# Editing a nanobody against a Lysobacter DUF4404 protein

The binder covers a largely helical surface of its target, a DUF4404 family protein from Lysobacter. Nonpolar side chains lie among polar and acidic ones on these helices, and the site extends onto the loop at the target's C-terminus. The binder is a nanobody, with three variable loops, CDR1, CDR2 and CDR3, set on a framework.

Target sequence: MPLSRERLEAELTALEAQLPQIEDGSDRHDVLAAFARVANPVLDQAAPEDYAYAVDRVQAMLAARGLVLEDDGVG

Starting nanobody: QLQLVESGGGLVQAGGSMRLSCAASGFTGYGVAGWHRQAPGKQRELVAKIIGDRTKYDDSVKGRFTISRDNTKNTVYLQMNSLKVEDTAVYYCAAQRLVSPGGEVYWGQGTQVTVSS

Backbone model:
């Protein structure tokens, strides 16, 4: 069952709060692995109409912290 | 298991249109999705990419091709208009999770598009 928009906002806010703590506790490569474990379940639970918003929010969190996504495999 | 299945390829006359589809099974979102093509004797090249609601196109297809997706069907589309003989290639769907620490990319089997003059 997908998250309501309100629950999704709460989960995204929680992700944003966790990211600095993950950075402090991990090497850079391990940061993305640790973040994936908490971020991907949130993205998987977003309703179809909220998915692009959730993607944009997660990308913005990472960009604000200077983290580069390893998604070049698609191009 | 994650699988990507392309469909919609075939033979079309120059100036014609065709829509390719890429249906994913095994997860509910792509994160990053795109289309590549490979003509005989050439390297595989990116044609179009979509991340969230942002799109990117190769210059050779800009204005003629449109990538889109329907999240309710977990499907990505490539609408190809004003087709040219040089668009002839095998077209591959590719997808990746938004946060992918190992960089794993999933590929479809490819679908042939042939544009005749």

All structures and effects on binding here are computed predictions, not measurements. Each variant is compared with the reference, meaning the best design so far. Residues are numbered sequentially along each chain, not by an antibody scheme, and belong to the binder unless marked as the target's.

## The binder's loops on the target's helices and tail

Q: Does the variant with asparagine in place of Gly34, in CDR1, bind better or worse than the starting design?

A: Neither; predicted binding is about the same. Gly34 only grazes target Val74, and asparagine finds no lasting partner. Val32, His36 and Lys49 lose their contacts with that valine, while Pro101 gains one with target His29. This rearrangement appears to cost little overall, and the starting design remains the reference.

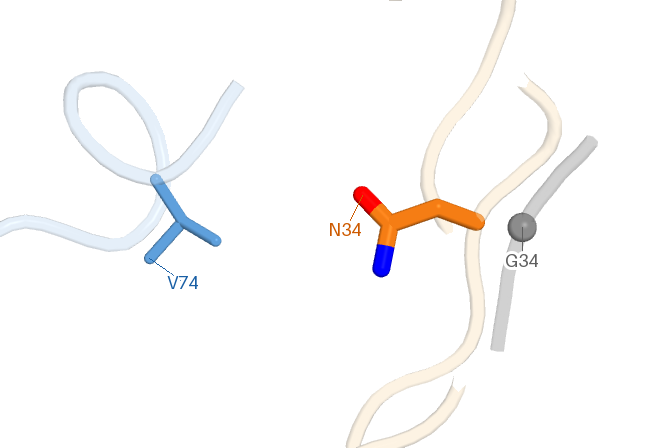
Asparagine in place of Gly34, with the old residue in gray, the new one in orange and target Val74 in blue. Only one of the repeated predictions is pictured each time, with dashes for its possible hydrogen bonds; only those that persist from model to model count as bonds in the text.

Q: How would you characterise the effect of isoleucine in place of Gly31, also in CDR1?

A: Unfavourable: binding is predicted to suffer. The backbone of Gly31 hydrogen-bonds to target Tyr51, whereas the variant cannot be placed reliably on the target. A branched side chain may be hard to fit where the backbone comes so close. Glycine stays.

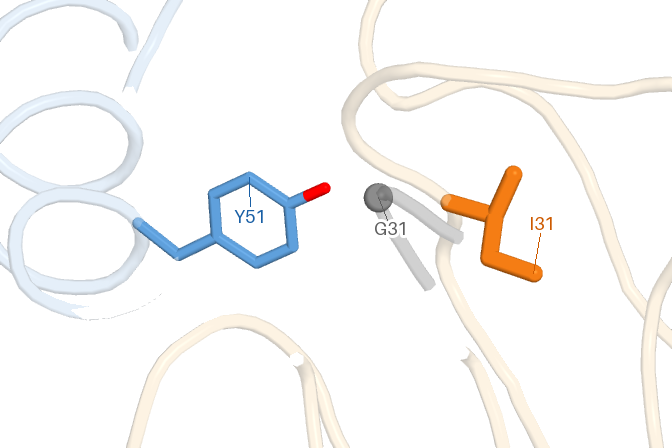
Isoleucine in place of Gly31, shown with target Tyr51.

Q: Is binding impaired by proline in place of Ala95, near the start of CDR3?

A: Yes, it is predicted to be impaired. Ala95 makes only a glancing contact with target Val74, yet the variant has no dependable binding position. Proline restricts the backbone and lacks an amide hydrogen, so it may distort the base of the loop. The edit is dropped.

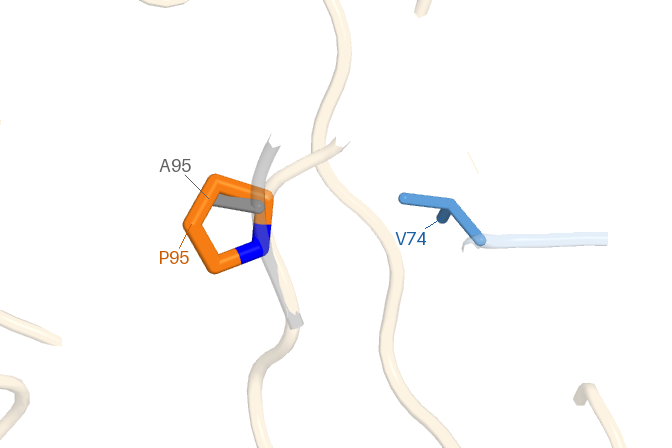
Proline in place of Ala95, with the variant laid onto the earlier design's pose and target Val74 drawn.

Q: What does serine in place of Pro101, further along CDR3, do to affinity?

A: It leaves predicted affinity essentially unchanged. Proline rests against target Leu32, Ala33 and Ala36. Serine lies against target His29 and Ala33, and its backbone hydrogen-bonds to that histidine. The new polar contact may offset the lost nonpolar ones, but with no net gain the reference keeps proline.

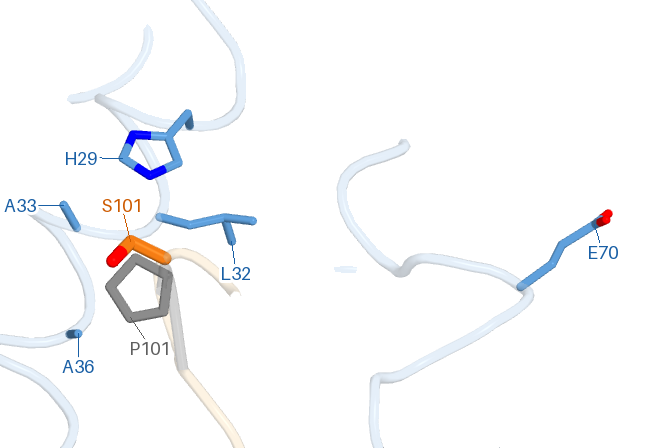
Serine in place of Pro101, shown with target His29, Leu32, Ala33 and Ala36.

Q: Is binding better or worse with asparagine in place of Gly29 in CDR1, together with glycine in place of Asp53 in CDR2?

A: Better; predicted binding improves, and this variant becomes the reference. Gly29 hardly reaches target Tyr51, but asparagine hydrogen-bonds to target Asn40, Asp44 and Tyr51 and lies against target Leu43 and Asp44. Its amide can both donate and accept hydrogen bonds, which suits this polar cluster.

Asp53 only brushes target Ala52, while glycine makes a backbone hydrogen bond to target Asp56, perhaps helped by the removal of a like charge. Elsewhere, Thr28, Arg97 and Leu98 give up contacts with target Asp44, Asn40 and Leu43, respectively. Because the edits come together, neither can be credited alone.

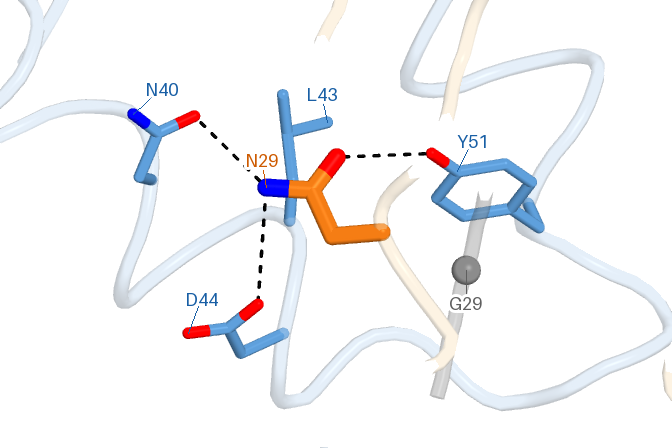
Asparagine in place of Gly29, shown with target Asn40, Leu43, Asp44 and Tyr51.

Q: What is the effect on binding of asparagine in place of Val32, in CDR1?

A: Strongly unfavourable: modelled binding suffers greatly, so valine stays. Both residues sit against target Val74, but a polar amide is probably a poor partner for that hydrocarbon side chain. Lys49 also loses a salt bridge to target Asp72. Added packing by Arg97 on target Asn40, and by Leu98 on target Leu43 and Leu69, does not compensate.

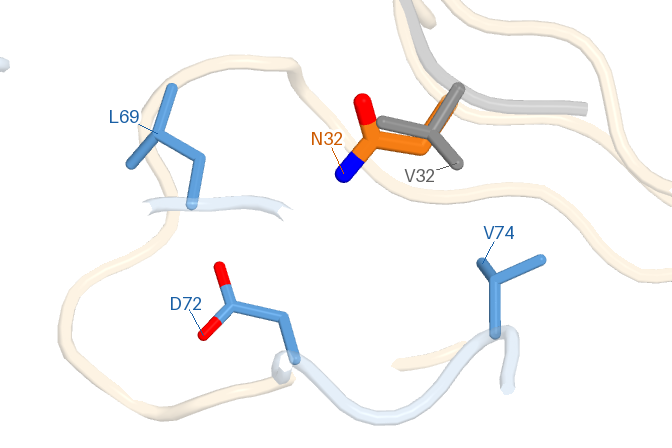
Asparagine in place of Val32, shown with target Leu69, Asp72 and Val74.

Q: Does asparagine in place of Ser100, in CDR3, impair binding?

A: Not at all; predicted binding is enhanced, and the edit joins the reference. Neither serine nor asparagine holds a consistent contact with the target. Elsewhere, Asn29 now packs against target Tyr51 and Gln96 against target Val74. An indirect effect on loop shape is possible, but contacts at the edited position do not explain the gain.

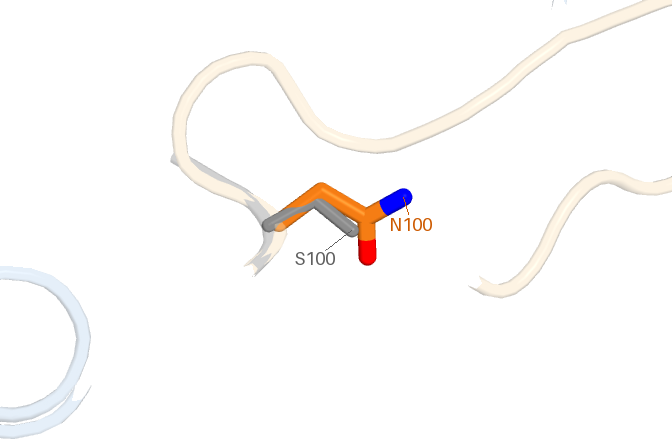
Asparagine in place of Ser100, with no target residue near enough to be drawn.

Q: With Asn29, Gly53 and Asn100 now present, what does isoleucine in place of Gly31 do to affinity?

A: It lowers predicted affinity in this setting too. Isoleucine packs against target Tyr51 and Val55, but glycine's backbone hydrogen bond to that tyrosine is gone. Asn29 also loses its bonds to target Asn40 and Tyr51, and Gly53 its bond to target Asp56. The added bulk seems to push polar partners apart, and glycine is kept.

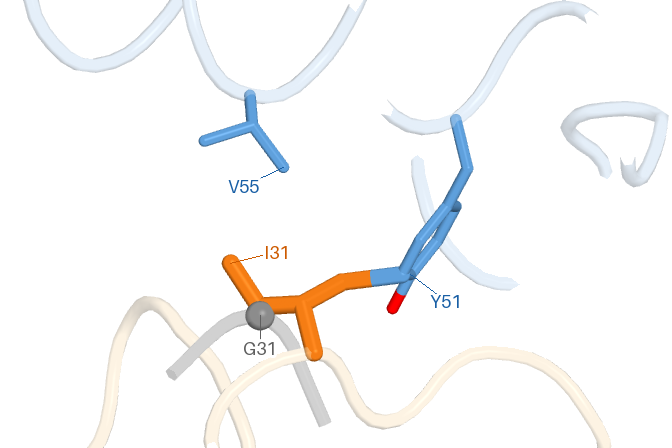
Isoleucine in place of Gly31, shown with target Tyr51 and Val55.

## The helical face

Q: Does the variant with isoleucine in place of Val99, in CDR3, bind better or worse than the reference?

A: Neither; it is expected to bind about as well, and valine stays. Valine sits on target Phe35 and Ala36, with a backbone hydrogen bond to target Asn40. Isoleucine keeps that packing and reaches target Val58, but the hydrogen bond goes, as does Pro101's contact with target Leu32. A slightly larger side chain of the same branched, nonpolar kind appears acceptable.

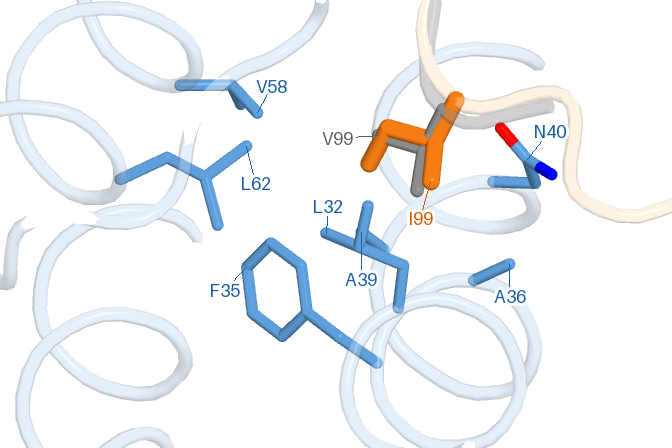
Isoleucine in place of Val99, shown with target residues including Phe35, Ala36, Asn40 and Val58.

Q: How would you describe the effect of tyrosine in place of Pro101?

A: Very unfavourable: computed binding falls sharply. Tyrosine touches target His29 and Leu32 but gives up proline's contacts with target Ala33 and Ala36, while Arg97 gains packing on target Asn40. Since serine is tolerated here, the large ring is a likelier cause than the loss of proline itself. The edit is discarded.

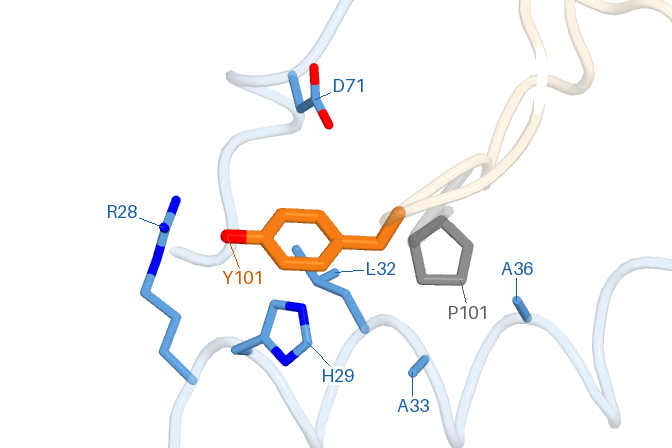
Tyrosine in place of Pro101, shown with target residues including His29, Leu32, Ala33 and Ala36.

Q: Is binding impaired by phenylalanine in place of Val99?

A: Yes, the prediction is for weaker binding, so the reference stands. Phenylalanine keeps valine's contacts and also reaches target Ala39, Leu43, Val58, Leu62 and Leu69. However, Leu98 comes away from target Val58, and Pro101 from target Leu32 and Ala33. The ring seems to win its contacts at the expense of the rest of the loop.

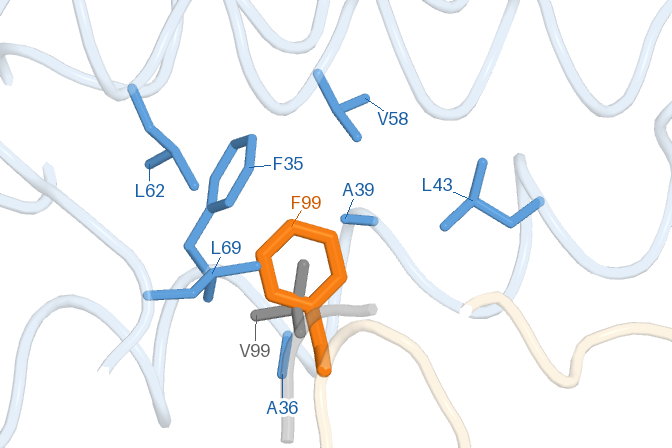
Phenylalanine in place of Val99, shown with target Phe35, Ala36, Ala39, Leu43, Val58, Leu62 and Leu69.

Q: What happens to affinity with isoleucine in place of Asn29, in CDR1?

A: Predicted affinity drops steeply, and no trustworthy binding arrangement emerges. Isoleucine is similar in size to asparagine, but its side chain cannot hydrogen-bond to target Asn40, Asp44 or Tyr51. This suggests that the site rewards matching polar groups more than simple filling of space. Asn29 is retained.

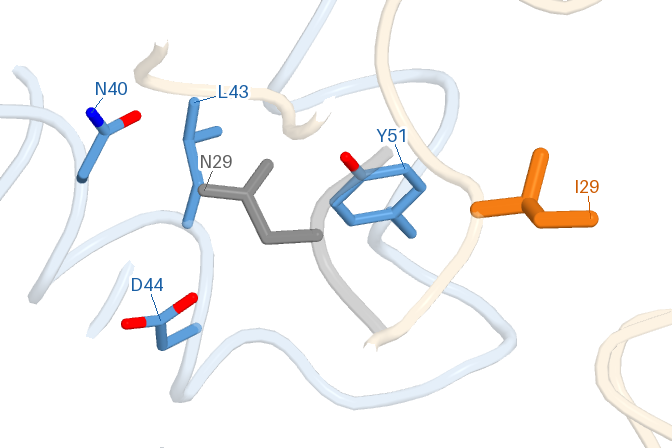
Isoleucine in place of Asn29, with the variant laid onto the earlier design's pose beside target Asn40, Leu43, Asp44 and Tyr51.

Q: Is binding better or worse with valine in place of Ile51 in CDR2, along with valine in place of Leu98 in CDR3?

A: Worse; modelled binding drops, and neither edit is kept. Ile51 skims target Val55, Asp56, Gln59 and Asp72, whereas Val51 settles against that glutamine. Leu98 spans target Leu43, Val55, Val58, Gln59 and Leu69, but Val98 reaches only target Val55 and Gln59. Val99 picks up target Leu32. Lost nonpolar packing at position 98 is a plausible cause, though the paired edits cannot be separated.

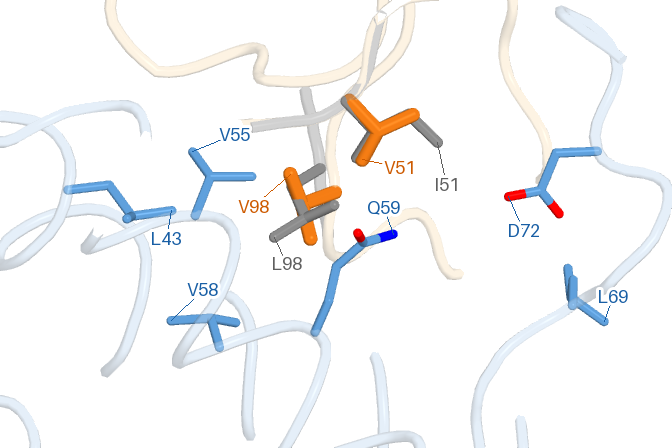
Valine in place of both Leu98 and Ile51, shown with target Leu43, Val55, Val58, Gln59, Leu69 and Asp72.

## The target's C-terminal loop

Q: How would you characterise the effect of arginine in place of Gln96, in CDR3?

A: Favourable: binding is predicted to improve, and this variant becomes the reference. Glutamine hydrogen-bonds to the backbone of target Gly73 and packs against target Val74, whereas arginine only grazes that valine. Lys49 also loses its bond to the backbone of target Gly75, and Val105 its contact with target Gly73. These losses do not explain the improvement. A positive charge may suit the target's acidic tail, but no new salt bridge appears.

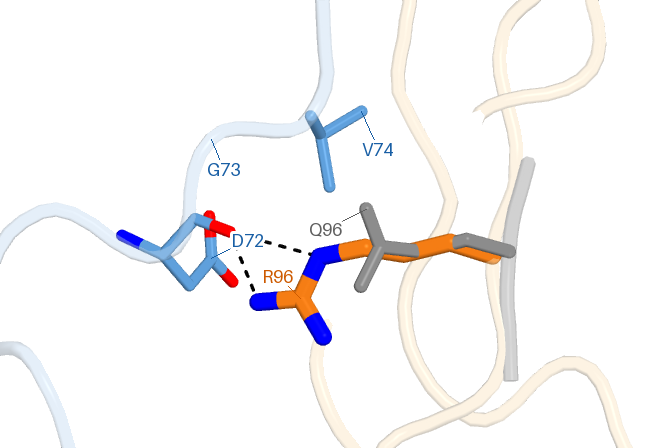
Arginine in place of Gln96, shown with target Asp72, Gly73 and Val74.

Q: Does arginine in place of Lys49, in CDR2, impair binding?

A: No, predicted binding is preserved. In this reference, lysine has only a marginal contact with target Asp71, and arginine has no persistent one. Exchanging positive side chains at such a loosely engaged position probably changes little. Lysine stays.

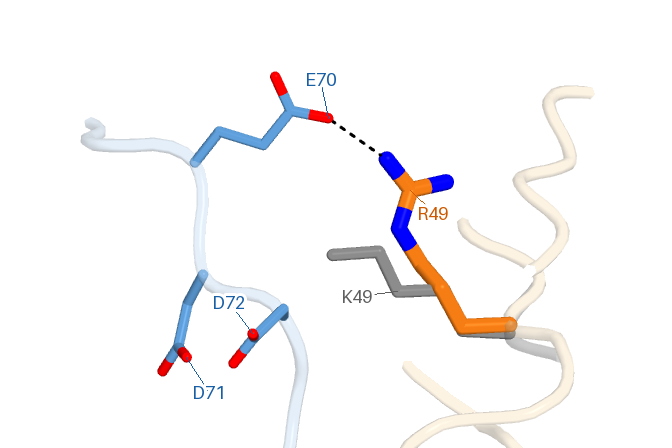
Arginine in place of Lys49, shown with target Glu70, Asp71 and Asp72.

## The nonpolar patch under CDR3

Q: What does serine in place of Val99 do to affinity?

A: It greatly lowers expected affinity. Serine merely brushes target Ala36 and Leu69, without valine's packing on target Phe35 and Ala36 or its bond to target Asn40. Arg97 and Leu98 gain contacts with that asparagine, but Leu98 leaves target Gln59, and Pro101 leaves target Ala33 and Ala36. A small polar side chain probably cannot seat the loop on this nonpolar patch, and the edit is dropped.

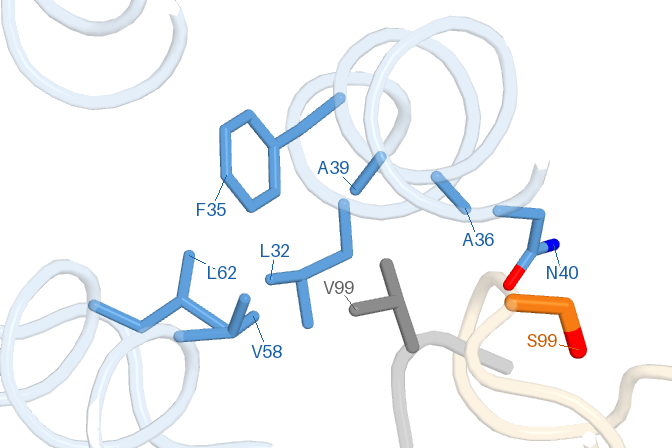
Serine in place of Val99, shown with target residues including Phe35, Ala36 and Asn40.

Q: Does the variant with tryptophan in place of Val99 bind better or worse than the reference?

A: Far worse, by prediction, so valine stays. Tryptophan contacts target Ala36, Leu43, Val58, Leu62 and Leu69, but loses target Phe35 and the backbone bond to target Asn40. Although Arg97 gains packing on that asparagine, Leu98 parts from target Val58, and framework Asn71 loses its bond to the backbone of target Pro48. As with phenylalanine, a large ring appears to disturb the surrounding fit.

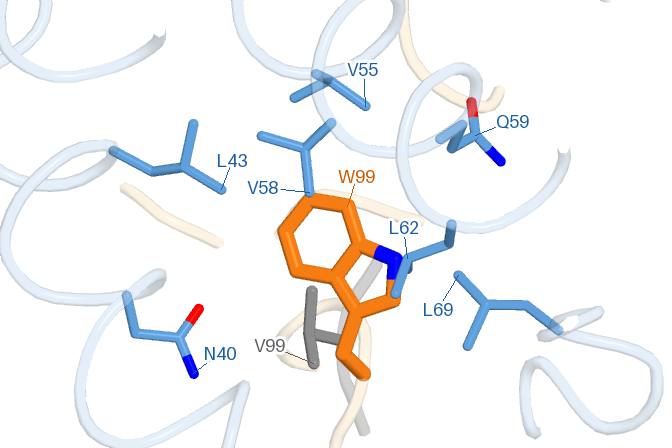
Tryptophan in place of Val99, shown with target residues including Asn40, Leu43, Val58, Leu62 and Leu69.

## The whole interface

The best design overall carries asparagine in place of Gly29, glycine in place of Asp53, asparagine in place of Ser100 and arginine in place of Gln96. It is predicted to bind far better than the starting design, and its interface is modelled with confidence.

Final nanobody: QLQLVESGGGLVQAGGSMRLSCAASGFTNYGVAGWHRQAPGKQRELVAKIIGGRTKYDDSVKGRFTISRDNTKNTVYLQMNSLKVEDTAVYYCAARRLVNPGGEVYWGQGTQVTVSS

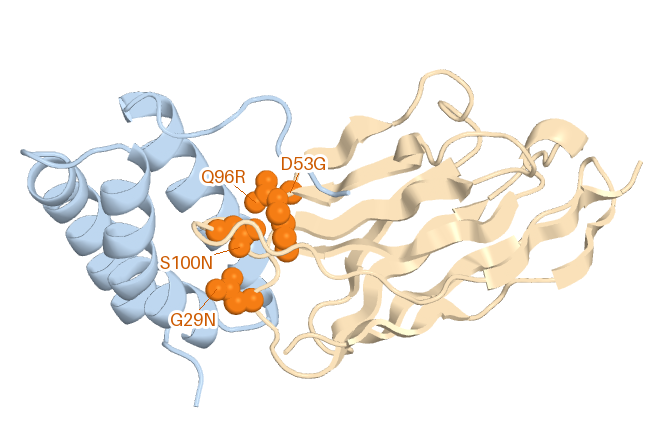
The whole final complex, with the target in pale blue, the binder in pale orange and the side chains that differ from the start as orange spheres.

At the polar cluster of target Asn40, Asp44 and Tyr51, the predictions favour a hydrogen-bonding side chain, asparagine, at binder position 29, and glycine at 31 for a close backbone approach. Arg97 adds a salt bridge to target Asp44, and Gly53 a backbone bond to target Asp56, though neither is tested alone.

On the nonpolar surfaces, they favour medium-sized aliphatic side chains: valine at 32 against target Val74, valine or isoleucine at 99 against target Phe35 and Ala36, and probably leucine at 98 across target Val55 and Val58. Position 101 suits a compact residue such as proline or serine. Asn100 and Arg96 are favoured despite little or no direct contact.

The predictions argue against aromatic rings at 99 or 101, polar replacements at 32 or 99, isoleucine at 29 or 31, and proline at 95. On this target, they favour a side chain that fits and leaves its neighbours in place over one that simply touches more of the surface.